Mutating a nanobody against a BolA family regulator

The target is a bacterial BolA family transcriptional regulator.

Target sequence: MTFGEIRERIERELGEGTKAHIEGMPGVTADHVQGLIVSPQFEGKTMIACHRMVMQLFNTEIASNELHAFTFKTFTPEQYEQQFQQISVPGKG

Starting nanobody, numbered sequentially along the chain: QVQLQESGGGLVQSGGSLRLSCAASRNIFSIGAAGWYRQAPGNQRELVASIGLVGRADYVDSVKGRFTISRDIAENTVYLQMNSLNPEDTAVYYCKGDLFNFYDSADYWGKGTQVTVSS

The two are predicted to dock like this:
Amino acid sequence: MTFGEIRERIERELGEGTKAHIEGMPGVTADHVQGLIVSPQFEGKTMIACHRMVMQLFNTEIASNELHAFTFKTFTPEQYEQQFQQISVPGKG
Amino acid sequence: QVQLQESGGGLVQSGGSLRLSCAASRNIFSIGAAGWYRQAPGNQRELVASIGLVGRADYVDSVKGRFTISRDIAENTVYLQMNSLNPEDTAVYYCKGDLFNFYDSADYWGKGTQVTVSS
């Protein structure tokens, strides 16, 4: 699967307002896929439930080993904005 | 604007250790990935180590077992612990940050810190 195909399936199937950023991890074993996924559908859900919602979209590819290693973070839109808006003092990050 | 600042480079004897730090001016490592790259004179910049969005580390073979990448999300800092250094590790070391957003990739580079390993 391409990174674009993974992103498109997530954004199409996880519900309205879902956004995903999908890319590889640099390295000699650069077959690892990583993602950041923001969706209103994560509101009120546990982290385990959110991860299951995403992974269930790829059951076939996981079973066939076409999607070998995929790690990701899940956020509601509000959680993502809170992370992005944080400002740190220089030298402390 | 996100700025990355490396520190911790210097001159060290073969077999020695150094710890590099990369401080970000904004909170990018909670929603981004990072890596350390190096460039020796006359060579292309090459990946040394990377740390993914969820904290998984990966290394090139030449540094495996000697170098450790880590991060402190609360301090917006990424580290490279370099042990058992040899002269072939001499290079300018650069920090790279990859902010995950939904419209564009946003890559940030530090200015670099010199590491020199004497025989």
């Amino acid at each position: 699967m391409t990174f674009g195909e993974i992103r498109e399936r997530i954004e199409r199937e996880l519900g309205e307002g879902t956004k995903a950023h999908i890319e590889g991890m640099p390295g000699v074993t650069a077959d690892h896929v990583q993602g950041l996924i923001v969706s209103p559908q994560f509101e009120g859900k546990t982290m385990i439930a959110c991860h299951r919602m995403v992974m269930q979209l790829f059951n076939t590819e996981i079973a066939s080993n076409e999607l070998h290693a995929f790690t990701f973070k899940t956020f509601t839109p509000e959680q993502y904005e809170q992370q992005f808006q944080q400002i740190s003092v220089p030298g402390k990050g | 604007q996100v700025q990355l600042q490396e520190s911790g480079g210097g001159l060290v004897q073969s077999g020695g250790s150094l710890r590099l730090s990369c401080a970000a001016s904004r909170n990018i490592f909670s929603i981004g990935a990072a890596g350390w790259y190096r460039q020796a004179p006359g060579n292309q910049r090459e990946l040394v180590a990377s740390i993914g969005l969820v904290g998984r580390a990966d290394y090139v073979d030449s540094v495996k077992g000697r170098f450790t990448i880590s991060r402190d999300i609360a301090e917006n800092t990424v580290y490279l612990q370099m042990n058992s250094l040899n002269p072939e590790d001499t290079a300018v070391y650069y920090c790279k940050g990859d902010l995950f957003n939904f419209y564009d990739s946003a890559d940030y580079w530090g200015k670099g810190t010199q590491v020199t390993v004497s025989s």

All structures and binding effects described here come from prediction, not from measurement.

Looked at F100S today. Phe100, in the binder's CDR3, lies against target His21, Glu23, Gln34, Gly35 and Leu36, and its backbone hydrogen bonds to target Tyr80. Predicted call: greatly reduces binding relative to the starting design, which remains the incumbent. The mutant cannot be placed reliably on the target. Serine is probably too small and polar to cover the strand surface that the ring buries.

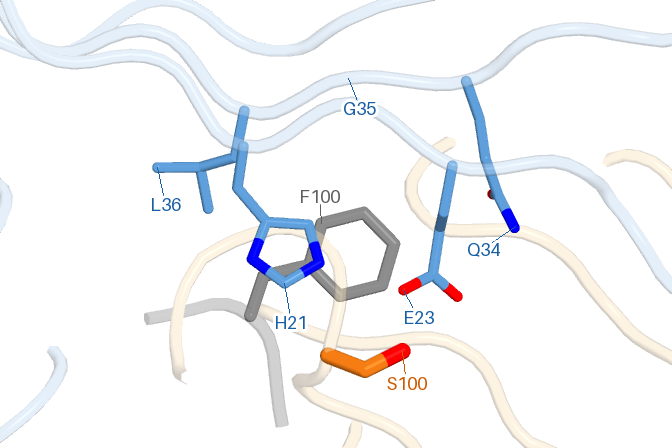
F100S on the incumbent's pose, with the old side chain gray, the new one orange, and target His21, Glu23, Gln34, Gly35 and Leu36 blue. Only one of the repeated predictions is pictured each time, with dashes for its possible hydrogen bonds; the text goes by what most predictions agree on, which may be fewer bonds.

L53Q changes a CDR2 leucine that touches target Leu36 and Lys73 and hydrogen bonds through its backbone to Gln34. Carrying it, the modelled complex appears far less stable than the incumbent. No dependable binding geometry emerges. Glutamine keeps roughly the same bulk, so the likely cost is burying a polar amide against nonpolar carbon.

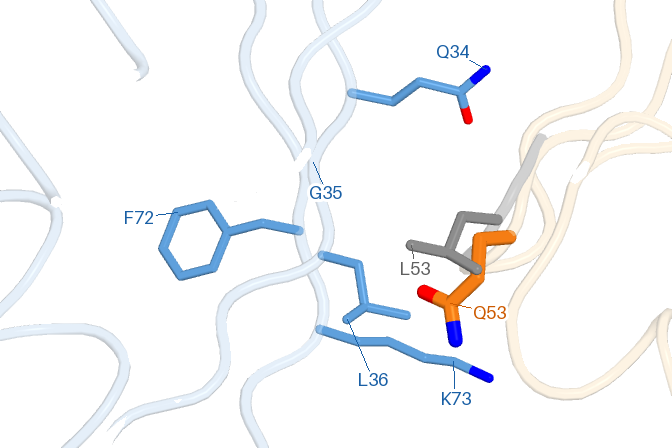
L53Q overlaid on the incumbent's pose, near target Gln34, Leu36 and Lys73.

F100P puts proline in place of the binder ring that covers target His21, Leu36 and their neighbors. In simulations of the complex, this mutant binds much less favorably than the incumbent. Pro100 touches only His21, and the backbone bond to target Tyr80 is gone. The binder shifts, its Val54 gaining contact with target Gln34 while its Leu47 and Ser50 lose contacts with target Pro26. Proline offers less surface and may also distort the loop.

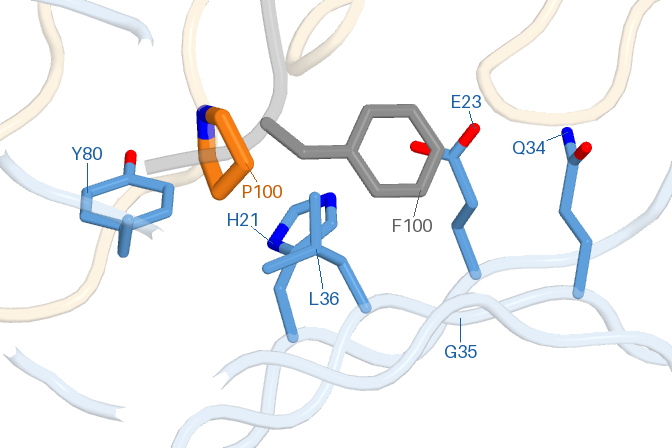
F100P with target His21, Glu23, Gln34, Leu36 and Tyr80.

Looked at F102W today. Phe102 in CDR3 sits among target Lys19, Ala20, His21, Leu36, Val38 and Tyr80, where strands meet a helix. Predicted call: sharply reduces binding. The mutant's position on the target is uncertain. The site may fit a phenyl ring closely and leave no room for the larger indole.

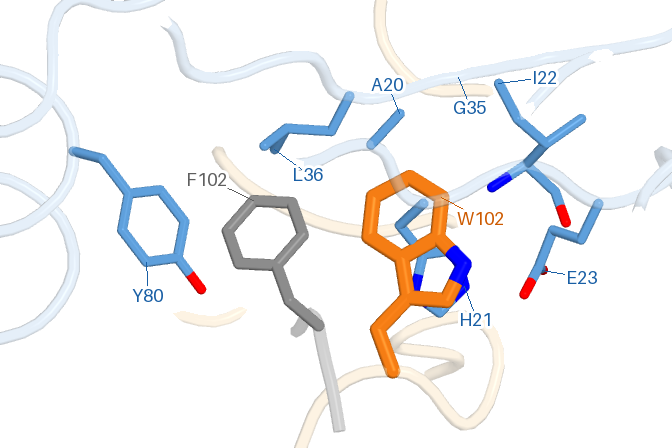
F102W overlaid on the incumbent's pose, near target Ala20, His21, Leu36 and Tyr80.

F100V gives the binder a short, branched side chain where its phenylalanine spans target His21, Glu23, Gln34, Gly35 and Leu36. With this mutation, the computed complex appears less stable than the incumbent. Val100 keeps His21, Leu36 and the backbone bond to target Tyr80, but the binder shifts and loses contacts with target Pro26. The setback is milder than with serine or proline, plausibly because valine preserves more of the nonpolar packing.

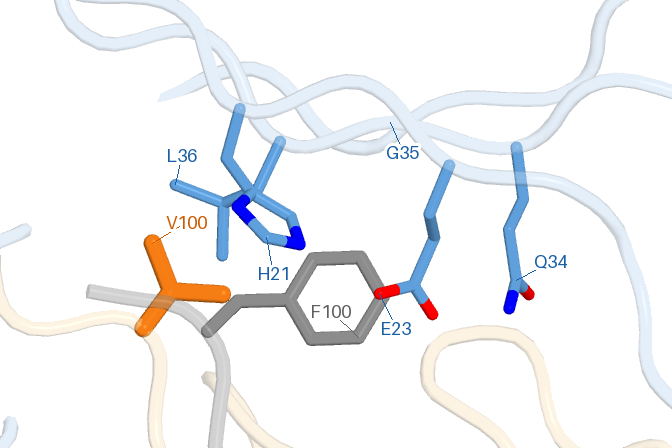
F100V with target His21, Glu23, Gln34, Gly35 and Leu36.

N27V/D58N/N101Q alters a residue in each CDR. Binder Asn27 hydrogen bonds to target Gln86, Asp58 to target Thr29, and the Asn101 backbone to target His21. In the modelled complex, the mutant binds far less favorably than the incumbent. It adopts no trustworthy orientation. Valine cannot make a side-chain hydrogen bond, which may contribute, but the effects of these mutations cannot be separated.

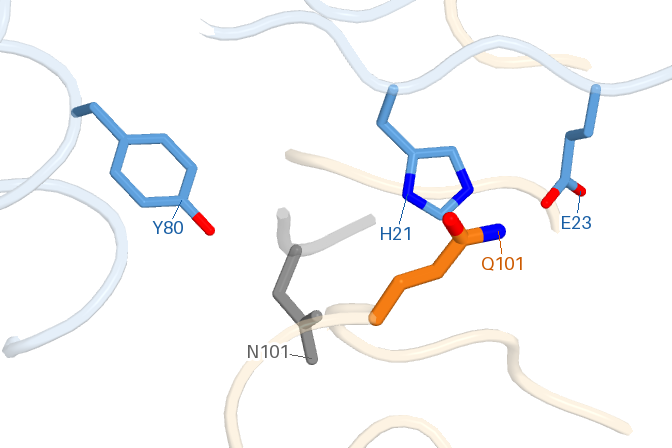
N101Q overlaid on the incumbent's pose, near target His21, Glu23 and Tyr80.

Looked at F102Y today. It adds a hydroxyl to the CDR3 ring that rests against target Leu36, Val38, Tyr80 and the strand from Lys19 to His21. Predicted call: greatly reduces binding. The complex is too uncertain to read contacts from. Together with the tryptophan result, this suggests a snug site that accepts neither extra bulk nor a polar group on the ring.

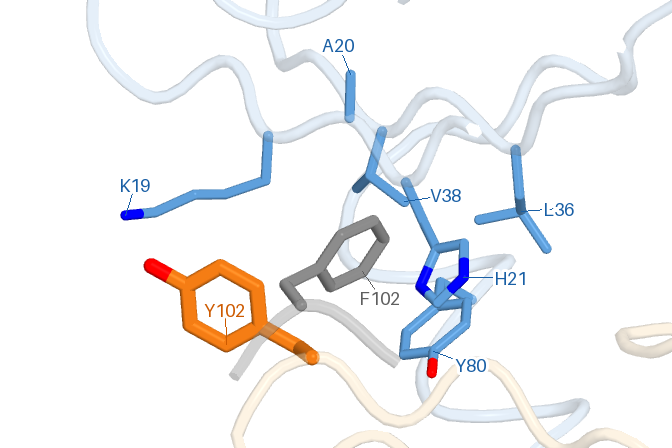
F102Y overlaid on the incumbent's pose, near target Lys19, His21, Leu36, Val38 and Tyr80.

L99H replaces a CDR3 leucine that only grazes target His21. Carrying L99H, the predicted complex appears much less stable than the incumbent. The binder finds no convincing placement. So slight an original contact does not explain the loss, though the leucine may help shape the loop that presents binder Phe100 and Phe102.

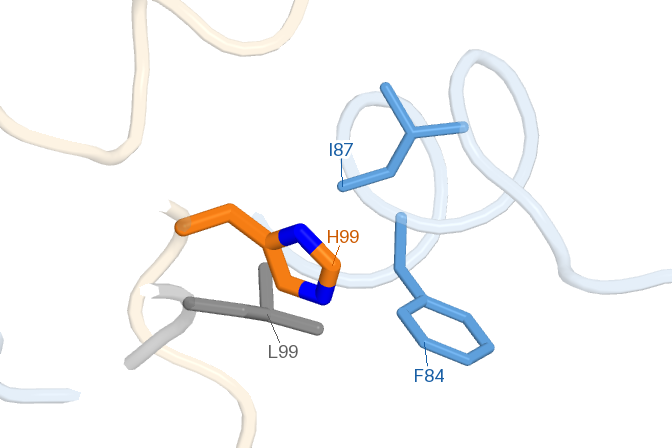
L99H with target Phe84 and Ile87.

L99D puts a negative charge at the same binder position, on the fringe of target His21. In simulations, this mutant binds far less favorably than the incumbent. Asp99 makes no lasting target contact. Binder Phe100 loses target Gly35 and its backbone bond to target Tyr80, which now bonds to the backbone of binder Phe102. Both polar replacements fare badly, consistent with a nonpolar residue here keeping CDR3 seated.

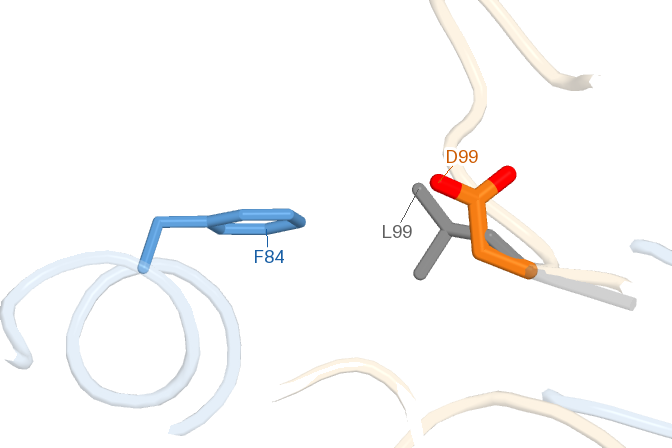
L99D with target Phe84.

Looked at F100Y today. It adds a hydroxyl to the binder ring lying across target His21, Glu23, Gln34, Gly35 and Leu36. Predicted call: strongly reduces binding. No reliable arrangement of the complex results. An aromatic ring alone is apparently not enough, and the replacements at this position suggest that size, shape and nonpolar character all matter.

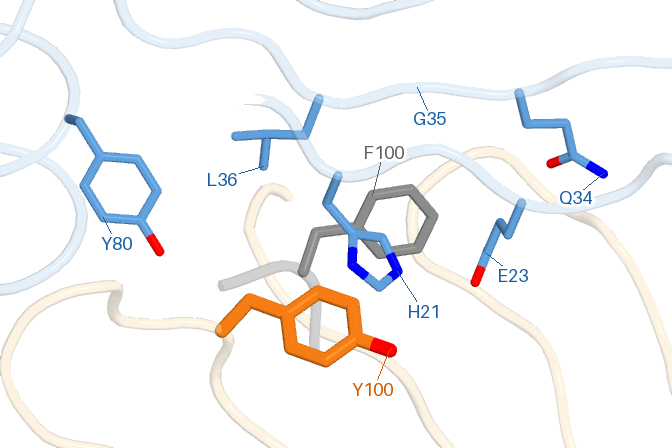
F100Y with target His21, Glu23, Gln34, Leu36 and Tyr80.

R26V/N27H/D98L changes CDR1 and CDR3 together. Binder Arg26 has no persistent target partner, Asn27 hydrogen bonds to target Gln86, and Asp98 sits near the like charge of target Glu23. With these mutations, the modelled complex appears far less stable than the incumbent. Its geometry is unresolved. Leu98 should remove the repulsion, but any benefit is outweighed, and no single mutation can be blamed.

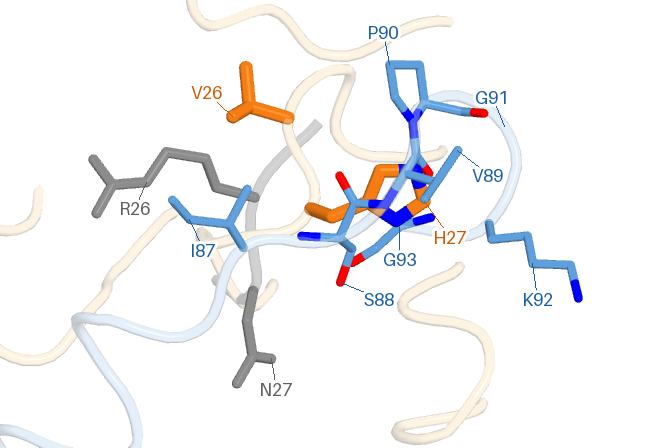
R26V/N27H overlaid on the incumbent's pose, beside the target segment from Ile87 to Gly93.

G52R/L53F/F100Y enlarges residues in CDR2 and CDR3. Binder Gly52 brushes target Met25 and Gln34, Leu53 touches target Leu36 and Lys73, and Phe100 covers the patch around target Gly35. In the computed complex, the mutant binds much less favorably than the incumbent. The binder moves so that its Phe53 takes over that patch, leaving Tyr100 with only target His21. Binder Arg52 meets target Glu23 and bonds to the backbone of target Gly24. Filling the patch from another loop apparently does not make up for the contacts lost in the move.

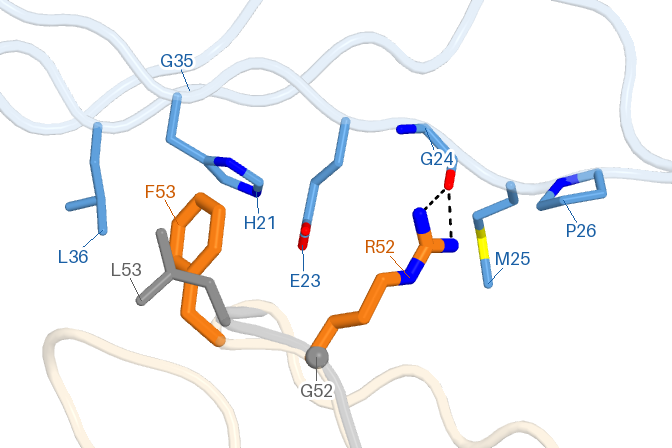
G52R/L53F with the incumbent laid onto the mutant's pose, near target His21, Glu23, Gly24 and Leu36.

Looked at R56K today. Arg56 in CDR2 leans on target Met25 and His32 and hydrogen bonds to the latter. Predicted call: does essentially nothing to binding, so the incumbent keeps arginine. Lys56 retains both the packing and the bond with His32 but gives up Met25. Either long, basic side chain seems to serve, and the Met25 contact looks dispensable.

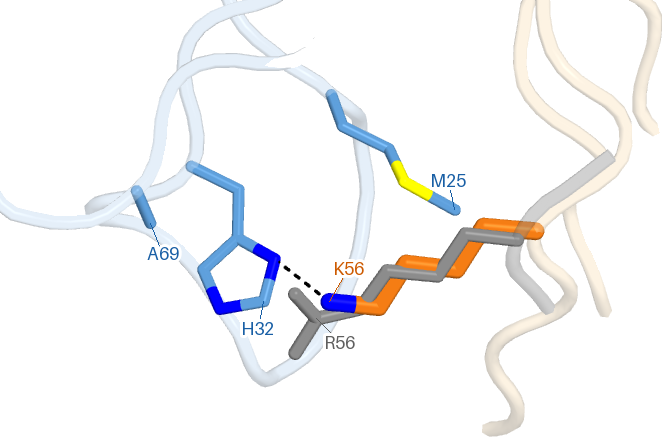
R56K with target Met25, His32 and Ala69.

D58N/D98N/S105R makes the binder more positive. Asp58 in CDR2 hydrogen bonds to target Thr29, while in CDR3 Asp98 lies near target Glu23 and Ser105 has no regular partner. Carrying these mutations, the predicted complex appears more stable than the incumbent, and this mutant takes its place. Binder Asn98 now hydrogen bonds to Glu23, Asn58 rests against target Val28, and Arg105 makes no consistent contact. Turning repulsion between carboxylates into a hydrogen bond is an attractive explanation, although none of the mutations is tested alone.

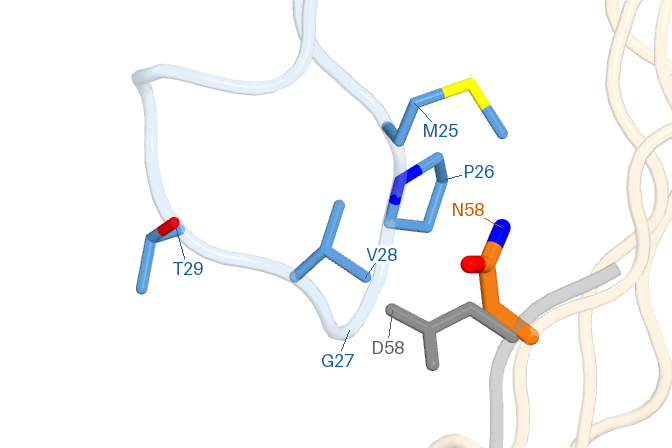
D58N beside the target loop from Met25 to Thr29.

N27V/F29Y/L99F is made on the new incumbent. In CDR1, Asn27 bonds to target Gln86 and Phe29 just reaches target Lys73, while Leu99 in CDR3 now contacts target Ile87. In simulations, the mutant binds far less favorably than the incumbent. It has no well-defined position on the target. Every earlier mutant altering binder Asn27 or Leu99 also fares poorly, so either could be responsible, and F29Y cannot be excluded.

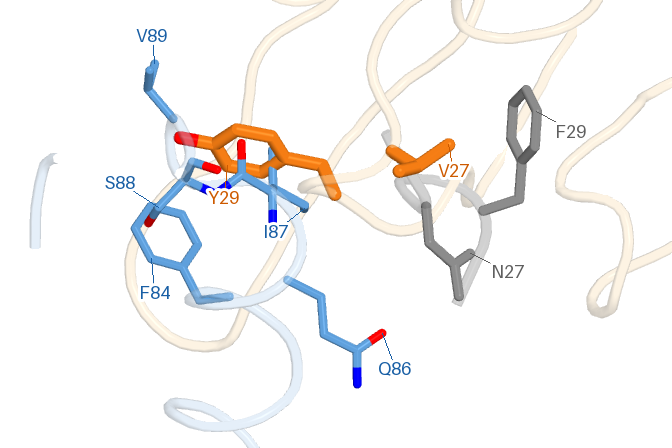
N27V/F29Y overlaid on the incumbent's pose, near target Phe84, Gln86 and Ile87.

Looked at R26E today. It reverses the charge of a CDR1 arginine that, in the incumbent, lies against Ile87 and Pro90 in the target's tail. Predicted call: enhances binding, and the mutation is kept. Glu26 touches target Ile87 and Ser88 and hydrogen bonds to both the backbone and side chain of Ser88. Binder Tyr108 also bonds to that backbone, while Asn101 gains target Phe84 and Tyr103 gains target Lys92. A carboxylate readily accepts hydrogen bonds from a backbone amide and a hydroxyl, and probably helps hold the tail against the binder.

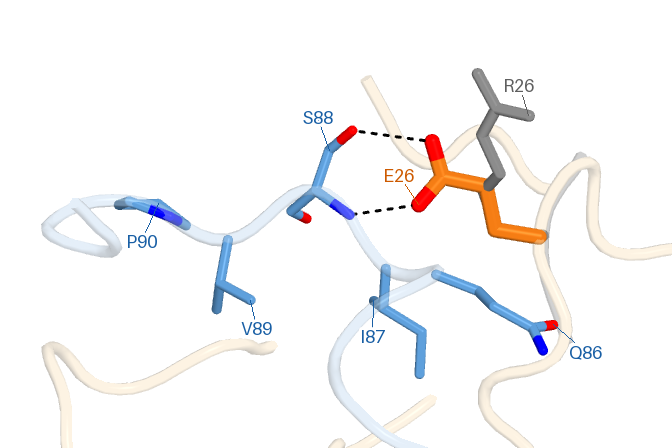
R26E beside the target segment from Gln86 to Pro90.

The best design overall carries R26E/D58N/D98N/S105R. It is predicted to bind far better than the starting nanobody, and its interface is modelled with confidence.

Final sequence: QVQLQESGGGLVQSGGSLRLSCAASENIFSIGAAGWYRQAPGNQRELVASIGLVGRANYVDSVKGRFTISRDIAENTVYLQMNSLNPEDTAVYYCKGNLFNFYDRADYWGKGTQVTVSS

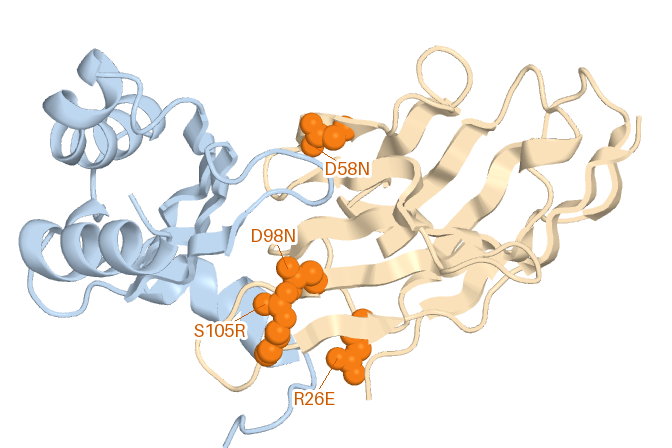
The whole final complex, with the target pale blue, the binder pale orange and the R26E/D58N/D98N/S105R side chains as orange spheres.

Against this target, the predictions favor a closely fitted nonpolar center. Binder Phe100 and Phe102 cover the strands around target His21 and Leu36, and phenylalanine outperforms every replacement tried at either position. Leucine is preferred at binder position 53, against target Leu36 and Lys73, and at 99, which ends up against target Phe84 and Ile87. Binder Ile31 also packs broadly between the target's strands and helix, though no mutant tests it.

Around that center, the predictions favor polar groups matched to their neighbors. Glutamate at binder position 26 engages target Ser88 and is the only gain traced to a single mutation. Arginine or lysine at 56 serves target His32. Binder Asn58, Asn98 and Arg105 are favored as a set, and in the final model target Glu23 has a hydrogen bond from Asn98 and a salt bridge from Arg105, which argues against placing an acid beside it.

The predictions disfavor shrinking or hydroxylating Phe100, enlarging Phe102, and making the binder's Leu53 or Leu99 polar. Replacing binder Asn27 also calls for caution, although that evidence comes only from combined mutations.